# Nanobody variants against a halobacterial CopG family regulator

The nanobody covers a largely helical surface of a CopG family transcriptional regulator from Halobacteria, where aromatic and aliphatic side chains lie among many acidic ones. All structures and binding effects described here are computational predictions, and none is an experimental result.

Target sequence: MSSSPQTETYEVTLTRDEQWVAHHVLSNRFDEALDDDETPPEWVLESLEAIEADAETRLTGSQADRLYTALTAYVDRDDAPDGDVVHGSAALETLEGVREA

Starting nanobody: QVQLVESGGGMVQPGGSLRLSCAASGFTFSLHAMSWVRRAPGKGPEWVSTIFGFGQMTSYADSVKGRFTISRDNAKNTLYLQMNSLKPEDTALYYCARDPGPTFLPPDAHWGQGTQVTVSS

Numbering is sequential along each chain and follows no antibody scheme. At the start, the binder's CDR1 loop lies against target F30 and D31, CDR2 spans target R16, W20 and E52, and CDR3 reaches from target W20 and H24 to P81. Each step mutates the running best and is compared with it, and only mutations from beneficial steps are carried forward.

## CDR3 and CDR1 contacts

Step 1, P107D in CDR3, is predicted to be deleterious. The proline rests against target loop residues D79 and P81, whereas the variant cannot be placed reliably. Repulsion from D79 or a floppier CDR3 is plausible, but there are no new contacts to check either idea against.

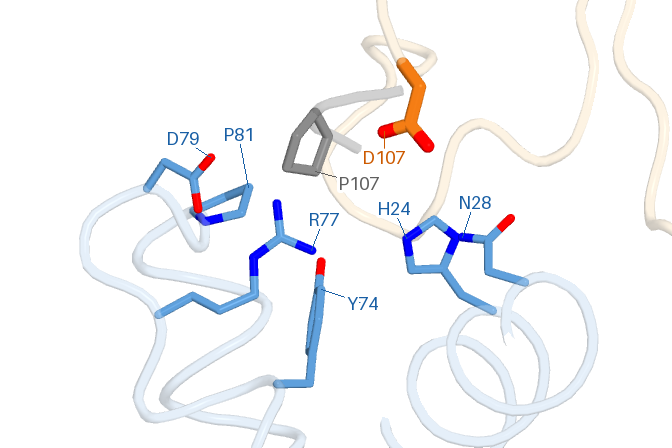
P107D is shown near target D79 and P81, with the old side chain gray, the new one orange and target residues blue. Each close-up shows one of several predicted models, with close polar atoms joined by dashes; only those that persist from model to model count as bonds in the text.

Step 2 combines L105D and P106R in CDR3 and gives a large predicted gain. Binder L105 only grazes target P81, while D105 packs against it. R106 keeps the proline's contact with target H24, reaches W20 and forms a salt bridge with D84, and binder D99 gains a hydrogen bond to W20. A long, positive side chain probably suits this acidic site, although neither mutation is tested alone. Both enter the running best.

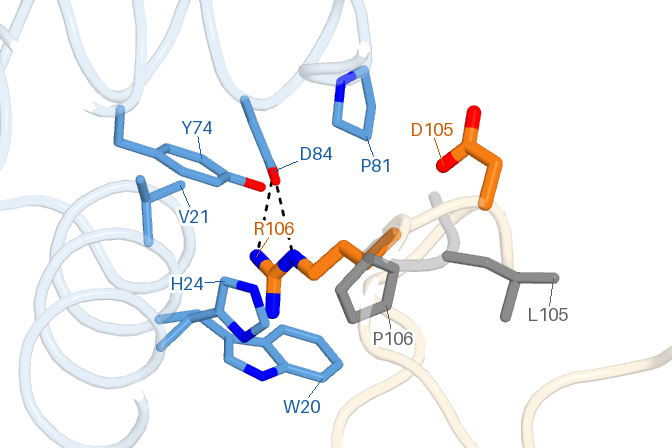
L105D and P106R are shown with target W20, H24, P81 and D84.

In step 3, H32Y in CDR1 and R106N in CDR3 produce a large predicted loss. Like the histidine, Y32 touches target S27 and D31, but it trades a hydrogen bond to S27 for one to N28. N106 hydrogen-bonds to target H24 and no longer reaches W20 or D84. The missing salt bridge is a likely cause, though the tyrosine may contribute.

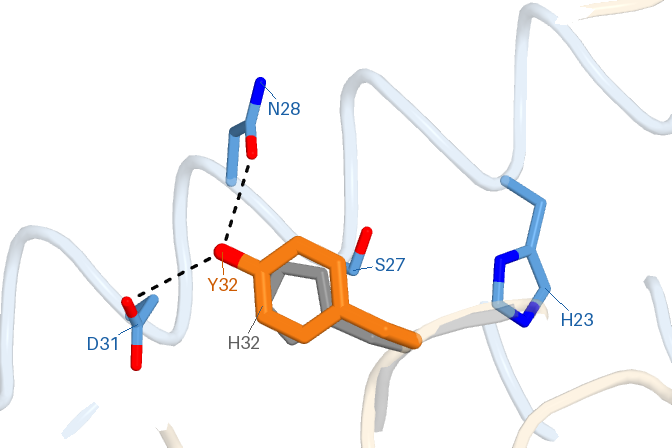
H32Y is shown with target S27, N28 and D31.

## CDR2 beside target E52

Step 4 pairs F54V with M57P in CDR2 and is predicted to be deleterious. V54 retains the phenylalanine's packing and backbone hydrogen bond with target E52 but gives up L48 and E49. P57 touches target R16 in place of the methionine's Q19 and E52. Reduced coverage or proline's constraint on the backbone could be responsible, and the mutations' effects cannot be separated.

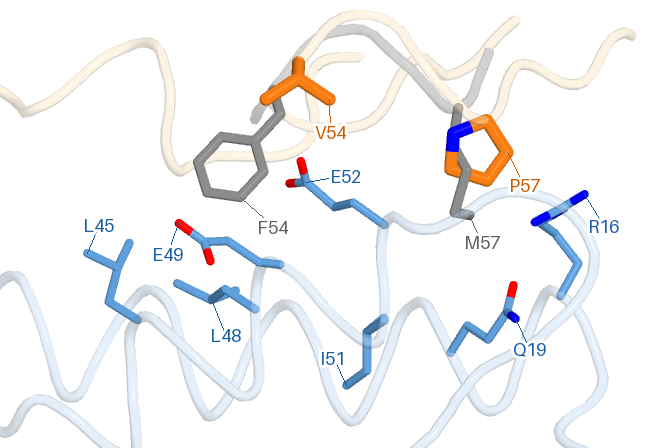
F54V and M57P are shown with target R16, Q19, L48, E49 and E52.

A large predicted loss follows G53Y in step 5. The backbone of this CDR2 glycine hydrogen-bonds to target E52, and the tyrosine variant has no dependable modelled placement. The loop may lie too close to the helix to accept a ring easily.

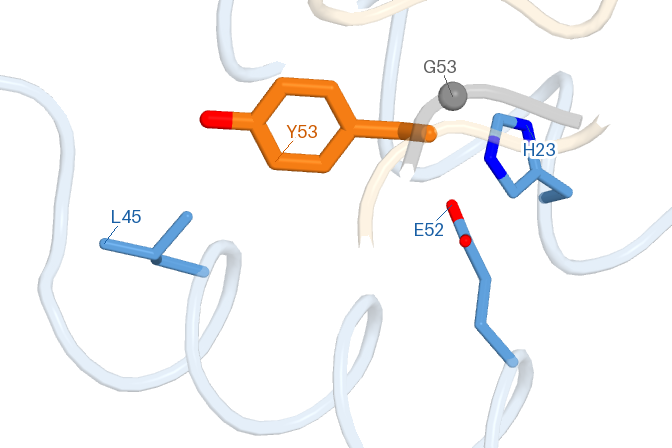
G53Y is shown with target H23, L45 and E52.

## Around target W20

Step 6, S35R in CDR1 with P102L in CDR3, is predicted to be strongly deleterious. Beforehand, the serine lies at the fringe of target W20 and the proline packs against it. The variant's binding geometry is uncertain, so contacts cannot show which mutation is responsible.

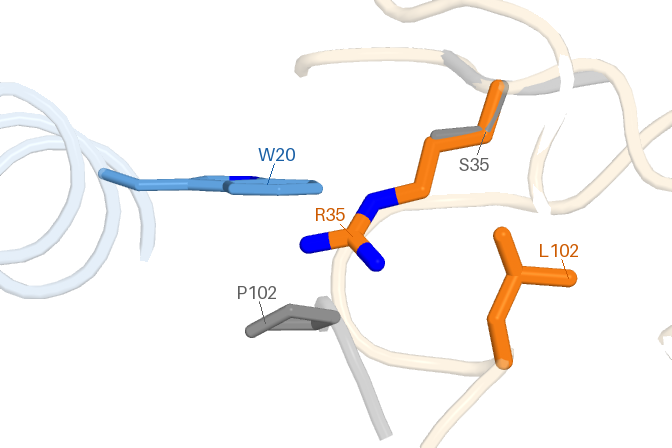
S35R and P102L are shown near target W20, with the variant laid onto the earlier design's pose.

Step 7 introduces D99S in CDR3, with a large predicted loss. The aspartate hydrogen-bonds to target W20 and H24, whereas serine holds no persistent contact. Binder F52 gains target Q19, but binder D105 loses its packing on P81, as does R106 on W20 and D84. The carboxylate, a good partner for ring NH groups, appears to help position the rest of CDR3.

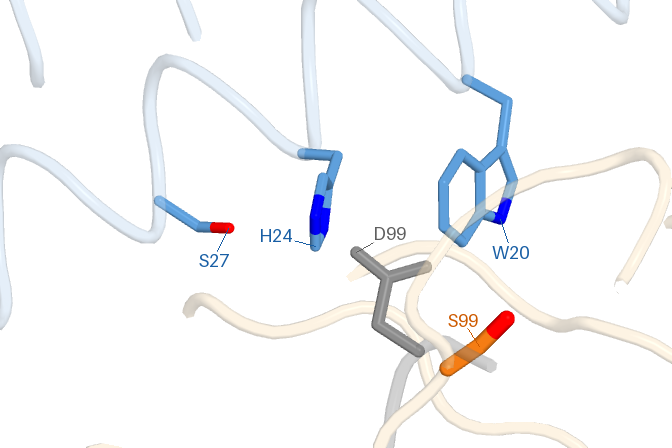
D99S is shown with target W20, H24 and S27.

In step 8, F52M in CDR2 is predicted to be deleterious. Methionine touches target W20, H23 and E52 just as phenylalanine does, so the local contacts do not explain the result. The effect may be indirect, since W20 loses its hydrogen bond with binder D99 and its packing with binder R106.

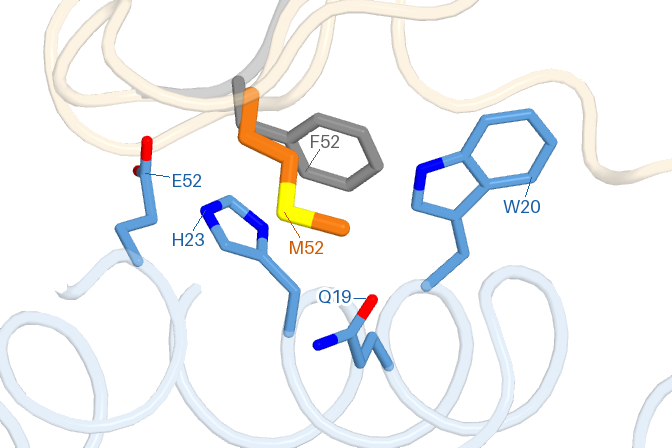
F52M is shown with target Q19, W20, H23 and E52.

## CDR2 and CDR1 across the helices

Step 9, M57W in CDR2, is predicted to be beneficial. Tryptophan keeps the methionine's contacts with target Q19 and E52, adds R16 and makes a backbone hydrogen bond to E52. Binder framework residue W47 also gains R16, and binder F52 gains target Q19 and I51. This broader packing seems to outweigh contacts lost by binder T28, H32 and R106. W57 is carried forward.

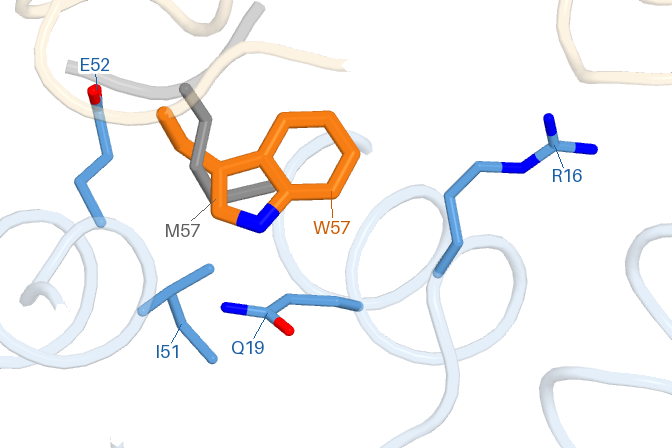
M57W is shown with target R16, Q19, I51 and E52.

L31V in CDR1 yields a predicted gain in step 10. In the running best, leucine touches only target F30. Valine touches F30 and L48 and forms a backbone hydrogen bond to target S27. Binder T28 also packs against F30, while binder F54 loses target L45. The shorter side chain may let CDR1 settle closer to the helix, and it joins the running best.

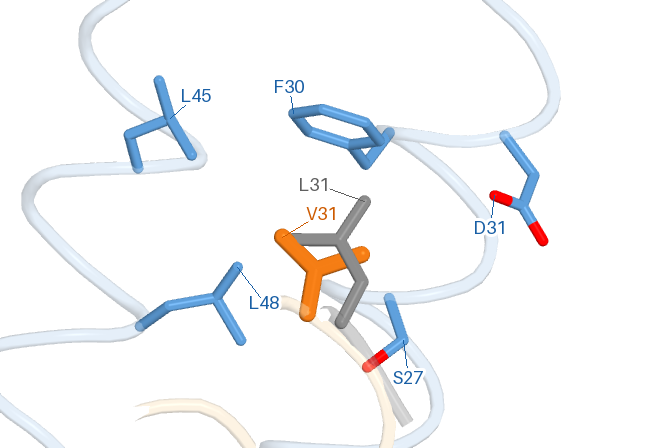
L31V is shown with target S27, F30 and L48.

Step 11 places G55E in CDR2 and brings a predicted loss. Glutamate preserves the glycine's backbone hydrogen bond to target E52 and adds packing there, and binder R98 gains a salt bridge with target D31. However, binder V31 loses its bond to S27, and F52 loses target Q19 and I51. A side chain here may shift the binder, and negative charge is probably unhelpful near target E52 and D54.

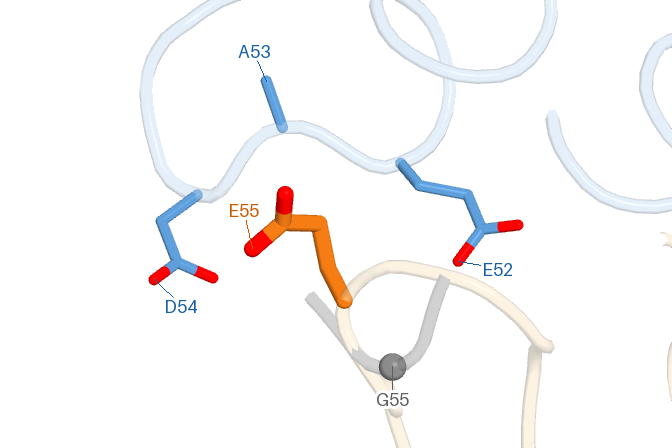
G55E is shown with target E52, A53 and D54.

Step 12 repeats F52M, now alongside W57 and V31, and is predicted to be neutral. Methionine keeps the ring's contacts with target Q19, W20, H23, I51 and E52. Binder W47 and W57 gain packing on W20, while binder P102 and P107 lose target D17 and P81, respectively. The contrast with step 8 suggests that neighboring residues, perhaps W57, can compensate. The running best keeps F52.

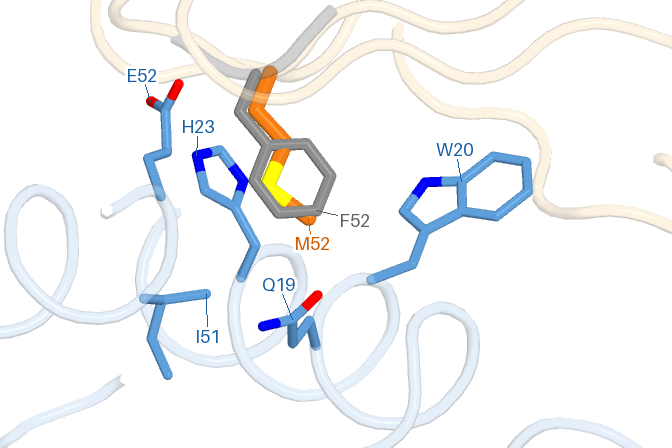
F52M is shown with target Q19, W20, H23, I51 and E52.

In step 13, S35R alone causes a large predicted loss. Neither serine nor arginine makes more than marginal contact with target W20. Binder P102 and T103 find new contacts, but hydrogen bonds disappear between binder W57 and target Q19 and E52, and between binder D99 and target H24. The bulky arginine probably disturbs the adjacent loops, which could also account for step 6.

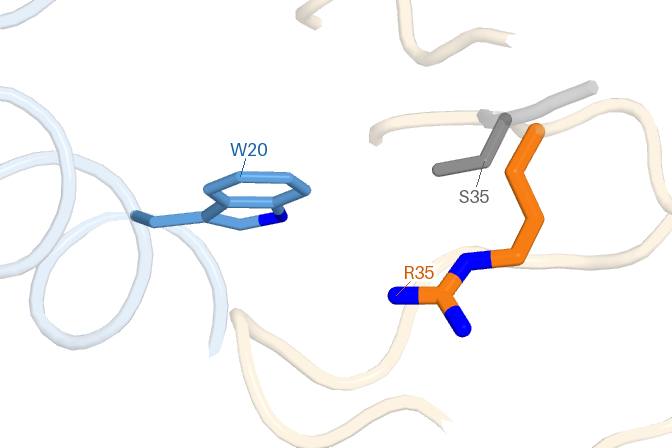
S35R is shown near target W20.

## The CDR2 turn at target H23 and E52

Step 14, F54T, makes no appreciable predicted difference. Threonine gives up the ring's packing on target L48 and E49 but keeps the backbone hydrogen bond to E52 and adds one from its side chain. That polar contact may offset the lost packing and the contacts shed by binder V31 and G53. F54 is retained.

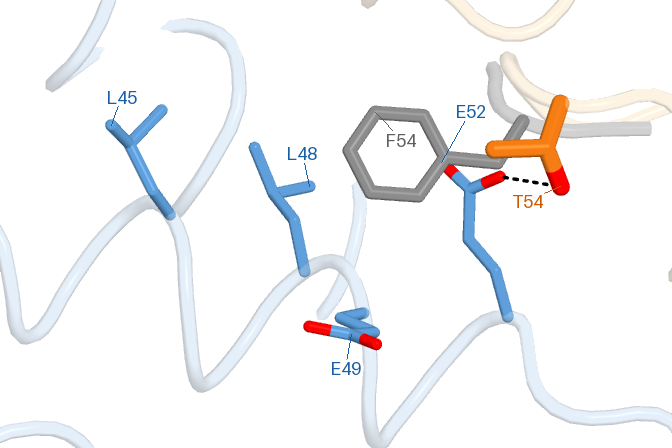
F54T is shown with target L48, E49 and E52.

Together, G53D in CDR2 and R106L in CDR3 are predicted to be strongly deleterious in step 15. D53 still hydrogen-bonds to target H23 and E52, but it brings a negative charge close to E52. L106 has no lasting target contact, giving up H24 and the salt bridge with D84. Either electrostatic change could explain the result.

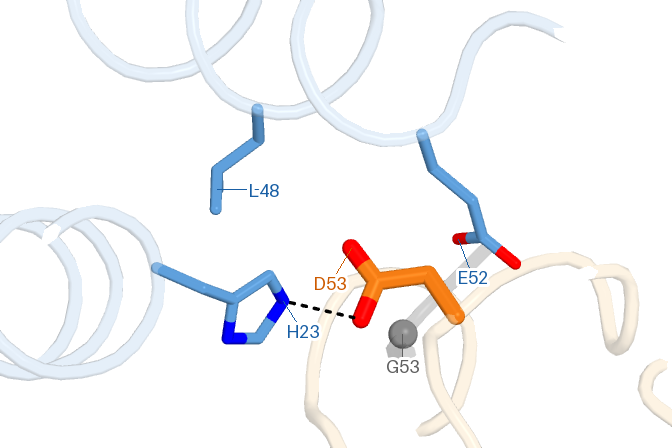
G53D is shown with target H23, L48 and E52.

Step 16 combines F52M and G55N, for a large predicted loss. M52 loses target Q19 and I51. N55 adds packing on target E52 and a hydrogen bond to its backbone, but binder Q56 and W57 lose their backbone bonds to E52, and G53 loses its bond to H23. Because F52M alone is predicted to be neutral in this background, G55N or the combination probably distorts the turn.

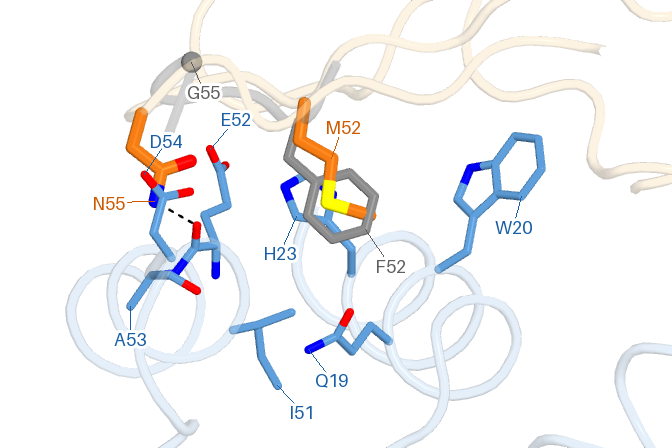
F52M and G55N are shown with target Q19, W20, H23, I51 and E52.

In step 17, G53H with Q56R is predicted to be strongly deleterious. H53 adds side-chain hydrogen bonds to target H23 and E52, and R56 keeps the glutamine's E52 contacts while forming salt bridges with target E49 and D54. These additions do not explain the outcome. Binder V31, F52 and P102 lose target L48, I51 and D17, respectively, so the larger residues may displace other parts of the interface.

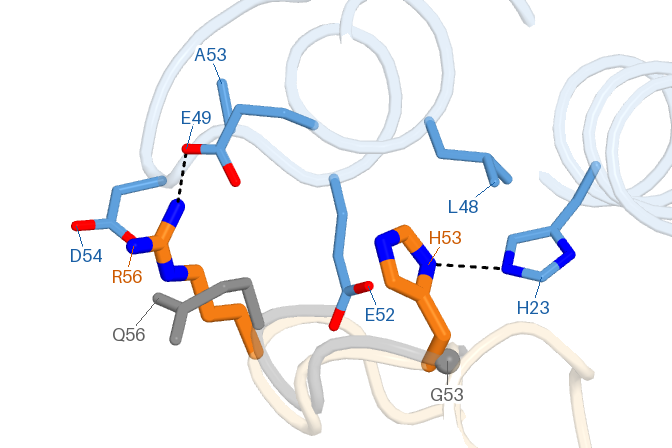
G53H and Q56R are shown with target H23, E49, E52 and D54.

## The interface as a whole

The best design overall comes from step 10 and carries L31V, M57W, L105D and P106R. It shows a large predicted gain over the start, and its interface is modelled with confidence.

Final nanobody: QVQLVESGGGMVQPGGSLRLSCAASGFTFSVHAMSWVRRAPGKGPEWVSTIFGFGQWTSYADSVKGRFTISRDNAKNTLYLQMNSLKPEDTALYYCARDPGPTFDRPDAHWGQGTQVTVSS

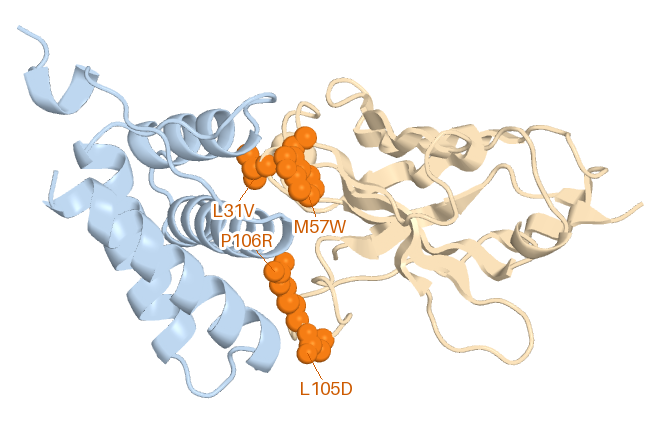
The final complex is shown with the target pale blue, the binder pale orange and side chains that differ from the start as orange spheres.

The predictions favor a binder whose CDR2 backbone, from positions 53 to 57, hydrogen-bonds to target E52, with tryptophan at 57 covering target R16 and Q19. They favor a compact hydrophobic residue, valine, at binder position 31 against target F30 and L48. In CDR3, they favor aspartate at 99 for target W20 and H24, together with the D105 and R106 pair, which packs on target P81 and answers the charge of D84. Phenylalanine is the safer choice at binder position 52, where methionine is tolerated only in some contexts, while position 54 accepts phenylalanine or threonine.

The predictions disfavor arginine at binder position 35, serine at 99 and aspartate at 107. Every variant that replaces binder R106 also shows a predicted loss, although each carries a second mutation. Glycine is preferred at binder positions 53 and 55, where every replacement tried comes with a predicted loss, even when the new side chain adds contacts.